The target is human ectonucleotide pyrophosphatase/phosphodiesterase 4 (ENPP4).

Target sequence: LPPKLLLVSFDGFRADYLKNYEFPHLQNFIKEGVLVEHVKNVFITKTFPNHYSIVTGLYEESHGIVANSMYDAVTKKHFSDSNDKDPFWWNEAVPIWVTNQLQENRSSAAAMWPGTDVPIHDTISSYFMNYNSSVSFEERLNNITMWLNNSNPPVTFATLYWEEPDASGHKYGPEDKENMSRVLKKIDDLIGDLVQRLKMLGLWENLNVIITSDHGMTQCSQDRLINLDSCIDHSYYTLIDLSPVAAILPKINRTEVYNKLKNCSPHMNVYLKEDIPNRFYYQHNDRIQPIILVADEGWTIVLNESSQKLGDHGYDNSLPSMHPFLAAHGPAFHKGYKHSTINIVDIYPMMCHILGLKPHPNNGTFGHTKCLLVDQWCI

Starting nanobody sequence, numbered sequentially like the target: EVQLVESGGGVVQPGRSLRLSCAASGFAFSRHAMHWVRQAPGKGLEWIGSIFHKDATYYNPSLKSLVTISRDDSTNTLYLQMNSLRAEDTAIYYCAAHVWGDARTSSFQYWGKGTLVTVSS

The two are predicted to dock like this:
């Protein structure tokens, strides 16, 4: 029997929520499996880029999903949450569910993971859900477990995505202990339901399960706004994305636009594309605009209006507040092992190893995760 | 304060055309993608289409031949032209805008109150 893997994401689950809130079900999952306390994600620390980095092992410049809002100057195409279905955007990489689906006598299944309702390289998982935020976690879980248990050829790789705690983190901010405690308790209950369902269906003992997230969340404030319209006339550029990493396509001379923005705020860095710090690995893709603005943690770039968000993400990926965690359980994983840090791109080669898949060229390092696995010498 | 106000709804006979308007204020209208969504009685929300700018308009494939979305940035107004109306097009029609850069939880953060279109003979 080929090994099986379920990859679960709870969007916006900041790593230190584990220390600051109670998770009896998740803590029991960790106790019998492994924990990576911090996962260093990719810049920009946004949902679509980081979910695609998990499943491709690539930095954003290499997989082409460089933000939640993008523009391609050659084709004149726009990408957004409401307009994410064109394979054009996704075809710069091969996600693990495509590689798995193409194996003899195997298939893939997906419940709402970003990109899984798009045919990528003319391939889509045999079982998937079209994205719909109103579909309950229970229904997503019912579909995934049904497909894992009853499919021919068997489903060997499955993904499950949930929008919380990201939605509530934006609404309340991570410092709102009362509301975030209520939200995180609900998520722990969902994890308990997941484990209970897998046990009841006889899947638990032979299924590898990874529970992770794409990014964290930091507190925002009406006292920390950067008014872009105070610095530059909007007629001088096309705005492709706004906050906390603004993407600026100049309509006039690029140097003139840069000079107007350079001293806009001490709480914002302004980069010409070629000057973006190398540590971001965020330069070599045409979808990255000629000028980007990177706000300091907790600062919000606005267009002469107030902000509705009390929490946000997208900031520098060196910030601990932007980091998620990873927990895993199953026959491939040690029991009771804790590891401090991996890179988010390391998850892909580890998953390929578990599934016996040949990884495509990627930015992950298998050695960073081998101590999590029972079949590897941890040196 | 952000406001989106739809108008142009009402009772219309099958086969006729109708143009809806959405007046926007309180935000930089020309800088935002705008959307039309409808909700038929007892049904869920149905996305009609989105317009990023004049040359970047996207439609629900099932409605593509029946609707046209346009915008006038000088008057901060979004439009929906509907043709060959049928009884099944009876719905509350909403205009919407989303907050920049968010995904999966806040695509349509600003909503109008809606305008009712009733298609009946």
């Amino acid at each position: 029997l080929p090994p099986k893997l379920l990859l679960v994401s709870f969007d916006g689950f900041r790593a230190d929520y584990l220390k600051n809130y109670e998770f009896p079900h998740l803590q029991n999952f960790i106790k019998e499996g492994v924990l990576v306390e911090h996962v260093k994600n990719v810049f920009i620390t946004k949902t679509f880029p980081n979910h695609y980095s998990i499943v491709t092992g690539l930095y954003e410049e290499s997989h082409g999903i460089v933000a939640n809002s993008m523009y391609d100057a050659v084709t004149k195409k726009h990408f957004s949450d409401s307009n994410d279905k064109d394979p054009f955007w996704w075809n710069e990489a091969v996600p693990i569910w495509v590689t798995n689906q193409l194996q003899e006598n195997r298939s893939s299944a997906a419940a709402m993971w970003p990109g899984t309702d798009v045919p990528i390289h003319d391939t889509i998982s045999s079982y998937f859900m079209n994205y719909n935020s109103s579909v309950s976690f229970e229904e997503r879980l019912n579909n995934i477990t049904m497909w894992l248990n009853n499919s021919n050829p068997p489903v060997t790789f499955a993904t499950l995505y949930w929008e919380e705690p990201d939605a509530s983190g934006h609404k309340y901010g991570p410092e709102d202990k009362e509301n975030m405690s209520r939200v995180l308790k609900k998520i722990d209950d969902l994890i308990g339901d997941l484990v209970q369902r897998l046990k009841m269906l006889g899947l638990w003992e032979n299924l590898n399960v990874i529970i992770t997230s794409d990014h964290g969340m930091t507190q925002c404030s009406q006292d920390r706004l950067i008014n872009l319209d105070s610095c530059i006339d909007h007629s001088y550029y096309t705005l492709i994305d706004l906050s906390p990493v603004a993407a600026i396509l100049p309509k006039i001379n690029r140097t003139e636009v840069y000079n107007k923005l350079k001293n806009c705020s001490p709480h914002m860095n302004v980069y010409l594309k070629e000057d973006i710090p190398n540590r971001f690995y965020y330069q070599h893709n045409d979808r990255i605009q000629p000028i980007i603005l990177v706000a300091d943690e907790g600062w919000t770039i606005v267009l002469n209006e107030s902000s509705q968000k009390l929490g946000d993400h997208g900031y520098d990926n060196s910030l601990p507040s932007m980091h998620p965690f990873l927990a895993a359980h199953g026959p491939a994983f040690h029991k009771g092992y804790k590891h401090s840090t991996i890179n988010i791109v390391d998850i892909y080669p580890m998953m390929c190893h578990i599934l016996g898949l040949k990884p495509h060229p990627n930015n992950g390092t298998f050695g960073h995760t081998k101590c999590l696995l029972v079949d590897q010498w941890c040196i | 304060e952000v406001q989106l106000v739809e108008s142009g709804g009402g009772v219309v006979q099958p086969g006729r055309s109708l143009r809806l308007s959405c007046a926007a204020s309180g935000f930089a209208f020309s800088r935002h993608a705008m959307h039309w969504v409808r909700q038929a009685p007892g049904k869920g929300l149905e996305w009609i289409g989105s317009i990023f700018h004049k040359d970047a308009t996207y439609y629900n494939p099932s409605l593509k031949s029946l609707v046209t979305i346009s915008r006038d940035d000088s008057t901060n107004t979004l439009y929906l032209q509907m043709n060959s109306l049928r009884a099944e097009d009876t719905a509350i029609y909403y205009c919407a805008a989303h907050v920049w850069g968010d995904a999966r939880t806040s695509s349509f953060q600003y909503w109008g109150k809606g305008t009712l279109v009733t298609v009946s003979s």

All structures and outcomes here are computed predictions, with nothing measured in the laboratory.

The first mutant carries D102Y, in the binder's CDR3, and its predicted binding worsens relative to the template, the best design so far, which here is the starting nanobody. The edit exchanges a short acid for a large aromatic side chain. Neither version can be placed reliably on the target, so contacts cannot explain the decline. The template keeps D102.

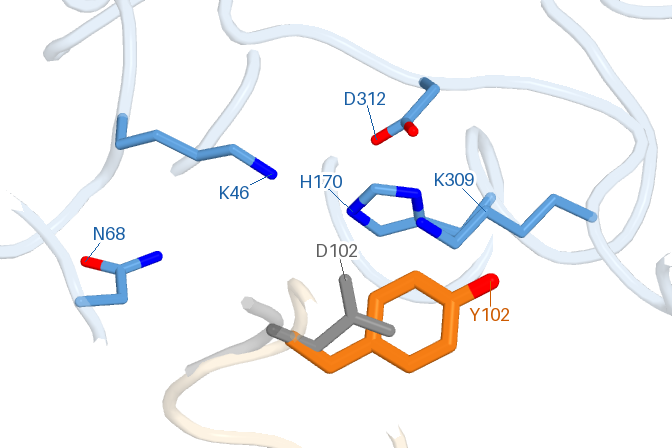
Close-up of D102Y, with the old side chain in gray, the new one in orange and target residues K46, N68, H170, K309 and D312 in blue. In every panel, a dashed line is a polar contact in that particular model; the text follows the consensus of the predictions, so the two can differ.

Next to the template, the G101D mutant is predicted to bind the target worse. This edit adds a negative charge to CDR3 and removes the backbone freedom peculiar to glycine. Either could be costly, but the binding geometry is uncertain both before and after, and the cause remains open. The edit is dropped.

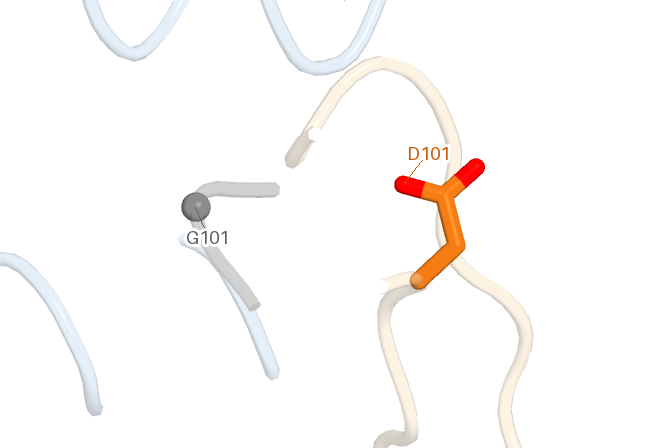
Close-up of G101D, with the old binder laid onto the new pose and no target residue near enough to be drawn.

The expectation for D102M is that it leaves binding about unchanged. Methionine replaces the CDR3 acid with a flexible, uncharged chain, and the complex still lacks a dependable arrangement. Simply removing the charge at this position appears insufficient, and the template stays as it is.

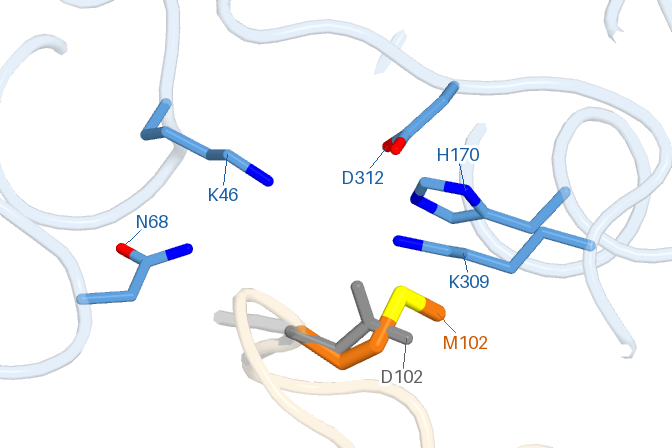
Close-up of D102M with target residues K46, N68, H170, K309 and D312.

When placed in the template, D102E seems favorable to predicted binding. The nanobody now takes up a defined position, in which its E102 forms a salt bridge with target K309, hydrogen-bonds to target H170 and lies against both. Glutamate is one methylene longer than aspartate, and that reach may let it pair with the lysine despite the nearby negative charges of target D166 and D312. A need for both length and charge would also explain why neither methionine nor tyrosine helps. D102E is carried forward.

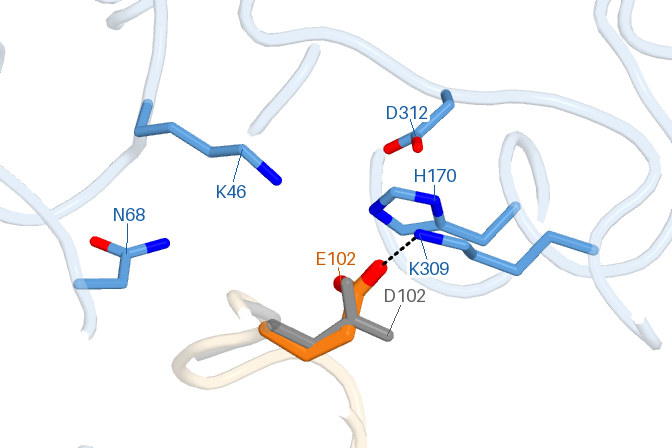
Close-up of D102E with target residues K46, N68, H170, K309 and D312.

As a result of H35S in CDR1 and Y58Q in CDR2, predicted affinity is neither appreciably gained nor lost. Binder position 35 only grazes target S82 with either side chain. Binder Q58 preserves the tyrosine's hydrogen bond to the backbone of target H78 and its contact with target N83, to which the amide adds a hydrogen bond. Elsewhere, binder H32 and H98 gain hydrogen bonds to target E305 and S82, respectively, while binder F52 parts from target S80. The extra polar contacts bring no evident net benefit, and neither edit is kept.

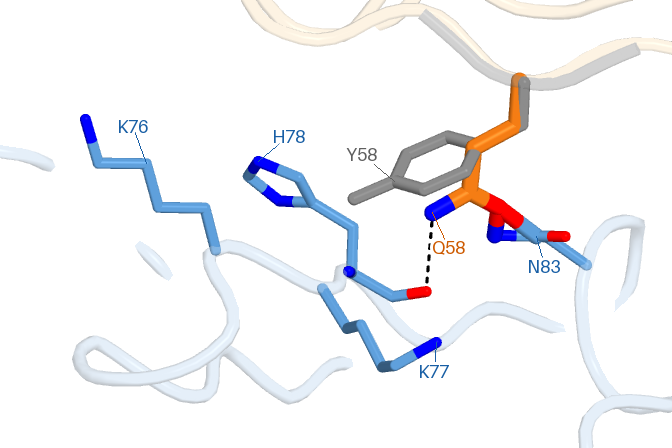
Close-up of Y58Q with target residues K76, K77, H78 and N83.

For G101A, the prediction is severely impaired binding to the target. In the template, the backbone of this CDR3 glycine hydrogen-bonds to target N68, whereas the mutant has no reliable placement. Alanine adds only a methyl group, which suggests that the loop either passes too close to the target to fit a side chain or needs a conformation that favors glycine. G101 stays.

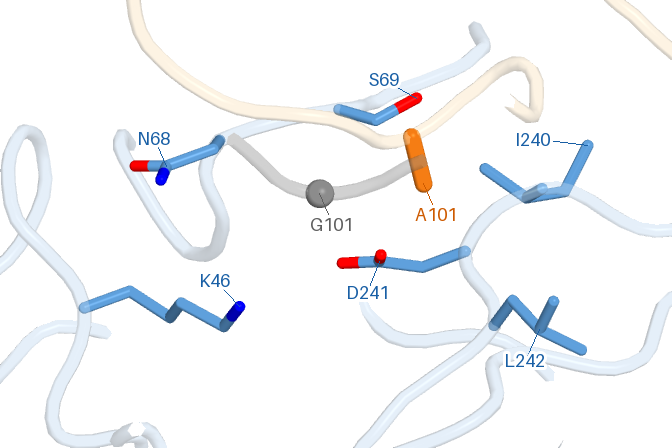
Close-up of G101A with target residues K46, N68, S69, I240, D241 and L242.

With G101N, the consequence is that modelled binding worsens sharply. Asparagine can form hydrogen bonds and often substitutes for glycine in turns, yet the defined complex, with its backbone bond to target N68, again gives way to an uncertain one. Acidic, small nonpolar and neutral polar replacements all fare poorly, so the difficulty probably lies in having a side chain here at all. The template is unchanged.

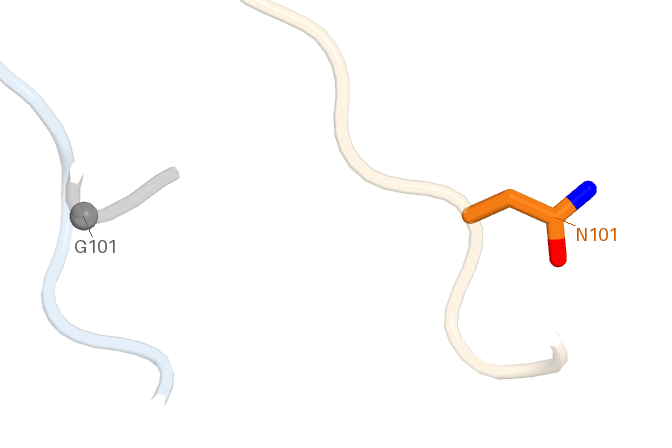
Close-up of G101N, with the old binder laid onto the new pose and no target residue near enough to be drawn.

Compared with the template, the mutant combining H32Y in CDR1 and K54D in CDR2 is predicted to bind far better. Neither original residue has a consistent partner on the target. Binder Y32 now rests against target L303 and hydrogen-bonds to target E305, a mixed surface well suited to an aromatic ring bearing a hydroxyl. Binder D54 meets target H78 and forms a hydrogen bond with it, as carboxylates readily do with histidine. The effects spread: binder framework residue W47 reaches target S82, the backbone of binder R104 bonds to target Y131, and binder W100 trades target I240 for L303. Both edits enter the template, although their separate contributions are unknown.

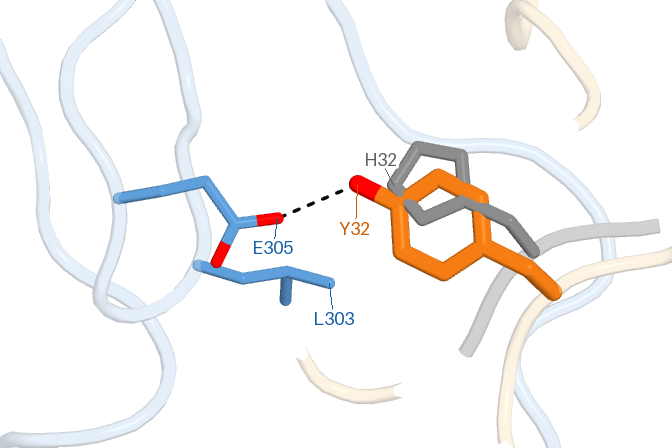
Close-up of H32Y with target residues L303 and E305.

Together, F52T in CDR2 and A103H in CDR3 are expected to weaken binding greatly. Binder T52 still touches target H78, though it offers less surface than phenylalanine. Binder A103 sits against target T47, F48 and N68; the larger histidine leaves T47 and extends to target S80 and D81, hydrogen-bonding to the latter's backbone. New hydrogen bonds also appear elsewhere, but the salt bridge from binder E102 to target K309 disappears, as do the contacts of binder H53 with target T238 and binder W100 with target L303. Histidine may push CDR3 out of a close fit, though the missing ring at position 52 could also be responsible. Both edits are discarded.

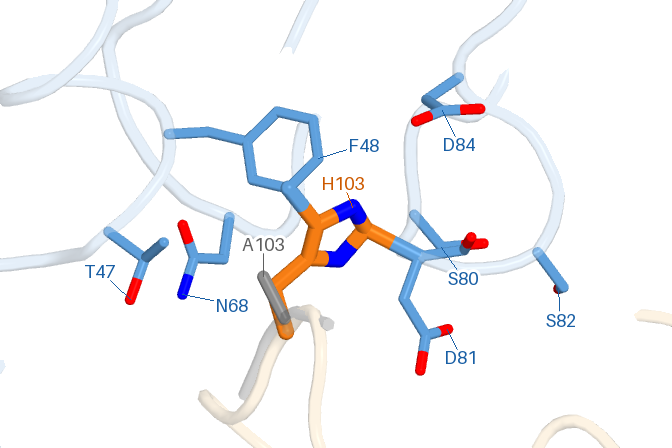
Close-up of A103H with target residues T47, F48, N68, S80, D81, S82 and D84.

Introduced into the template, the CDR2 edits S50D and Y58N appear unfavorable to computed binding. Binder D50 turns a marginal contact with target S82 into a hydrogen bond. Binder N58 stays against target N83 and hydrogen-bonds to it, but gives up both the tyrosine's packing against target H78 and its bond to that residue's backbone. Binder W100 also loses target L303. The glutamine in the earlier, neutral mutant retains the H78 backbone bond, so asparagine may be too short, but a cost from placing a charge at position 50 cannot be excluded. Neither edit is retained.

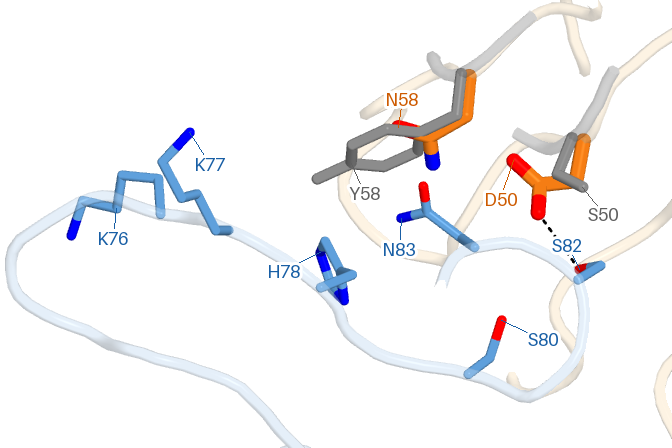
Close-up of Y58N and S50D with target residues K76, K77, H78, S80, S82 and N83.

As a result of F52Y in CDR2 and W100M in CDR3, predicted affinity falls. Binder Y52 keeps the contact with target H78 and adds a hydrogen bond to target S80. Binder M100 still lies along target L239, D241 and L242, but no longer reaches L303 as tryptophan does. Binder W47, H53 and E102 also lose packing against target S82, T238 and H170, respectively. A broad indole plausibly covers this leucine-rich patch better than a slender methionine, although the paired edits prevent a firm assignment. The template takes neither.

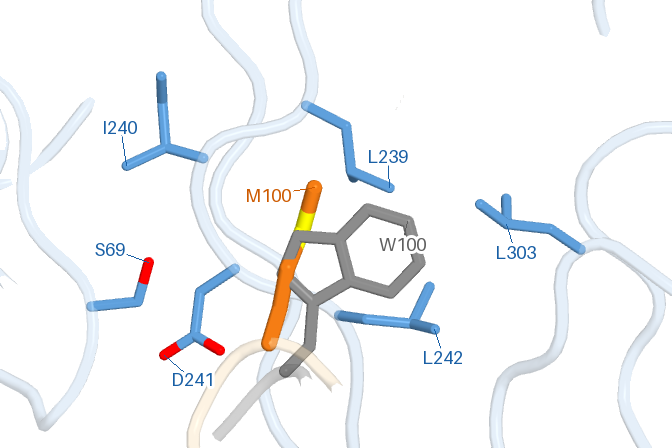
Close-up of W100M with target residues S69, L239, I240, D241, L242 and L303.

The computed result for R104T is greatly impaired binding. In the template, this CDR3 arginine forms salt bridges with target D81 and D84, lies against the aromatic target residues F48, Y131 and Y161, and makes backbone hydrogen bonds to target D81 and Y131. With threonine, the nanobody can no longer be positioned with confidence. A site lined with rings and acids suits a long side chain ending in a flat, positive group, and threonine presumably lacks both the reach and the charge required. R104 stays.

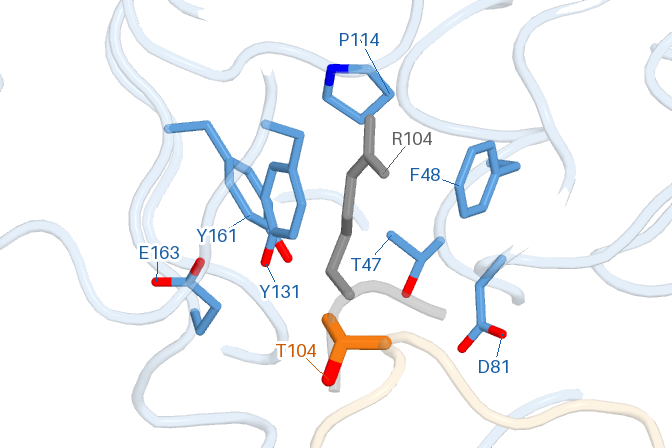
Close-up of R104T with target residues T47, F48, D81, P114, Y131, Y161 and E163.

For A28T in CDR1 combined with F52W in CDR2, the predicted consequence is that binding improves. Binder T28 touches target H234, where alanine has no lasting contact, and binder W52 extends the phenylalanine's contact with target H78 to S80. Both larger side chains seem to fill available space. In addition, binder R31 gains a salt bridge to target E305, binder W100 a hydrogen bond to the backbone of target L239, and binder S106 one to target S133, while binder E102 ceases to pack against target H170. Neither edit can be credited alone, and both are carried forward.

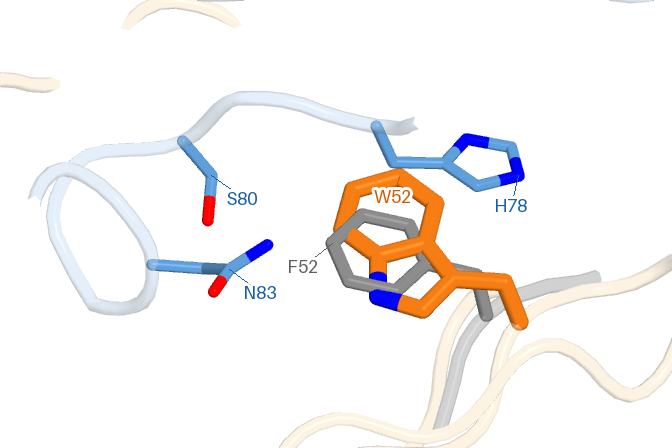
Close-up of F52W with target residues H78, S80 and N83.

Next to the template, the mutant with R31S in CDR1 and W52K in CDR2 is predicted to bind far worse. Binder R31 pairs with target D229 and E305 and leans on target H234 and L303, whereas serine contacts target H78 instead. Binder K52 meets target S82 in place of H78 and S80. The whole nanobody shifts, with its F27 and Y32 losing their packing against target E305 and its T28 leaving target H234. Loss of the charged anchor, the aromatic surface or both may drive this movement. Neither edit is kept.

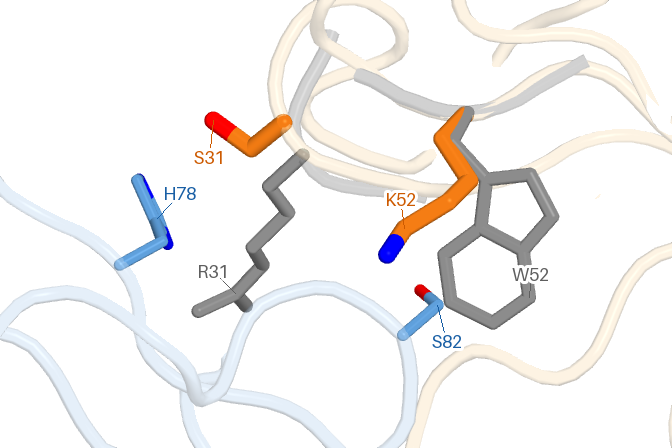
Close-up of R31S and W52K with target residues H78 and S82, the old binder laid onto the new pose.

The best design of the series carries A28T, H32Y, F52W, K54D and D102E. It has a confidently modelled interface and is predicted to bind far better than the starting nanobody.

Final sequence: EVQLVESGGGVVQPGRSLRLSCAASGFTFSRYAMHWVRQAPGKGLEWIGSIWHDDATYYNPSLKSLVTISRDDSTNTLYLQMNSLRAEDTAIYYCAAHVWGEARTSSFQYWGKGTLVTVSS

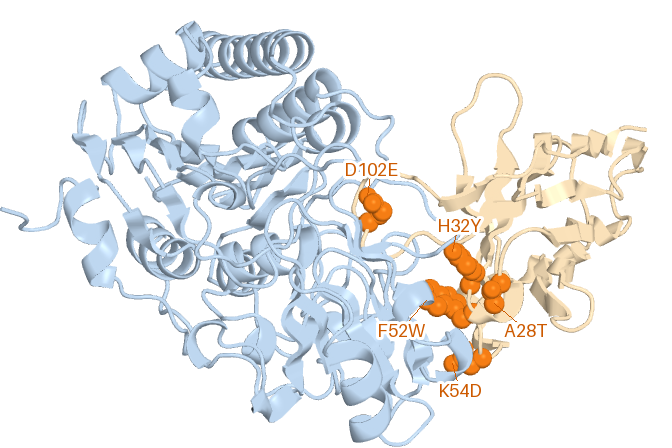
The whole final complex, with the target in pale blue, the binder in pale orange and the side chains that differ from the start as orange spheres.

The predictions favor a binder whose CDR3 fits ENPP4 closely. The clearest preferences, supported by single edits, are glycine at binder position 101, whose backbone bonds to target N68 and D241; glutamate at 102, reaching target K309; and arginine at 104, engaging target D81, D84 and the adjacent aromatic residues. Paired edits suggest keeping tryptophan at binder position 100, across target L239 to L242 and L303, and a small residue such as alanine at 103, against target T47, F48 and N68.

Outside CDR3, where all the evidence comes from paired edits, the favored CDR1 presents T28, R31 and Y32 to the target patch formed by D229, H234, L303 and E305. The favored CDR2 surrounds target H78 with a large aromatic at binder position 52, aspartate at 54 and, at 58, a side chain long enough to hydrogen-bond to the target backbone, such as tyrosine or possibly glutamine.

The predictions argue against adding a side chain at binder position 101 or replacing the arginine at 104 with a short neutral residue. Less directly, they also disfavor bulk at 103 and the loss of the arginine at 31 or the rings at 52 and 100. Extra hydrogen bonds around target S80 to N83 do not appear to make up for disturbing these contacts.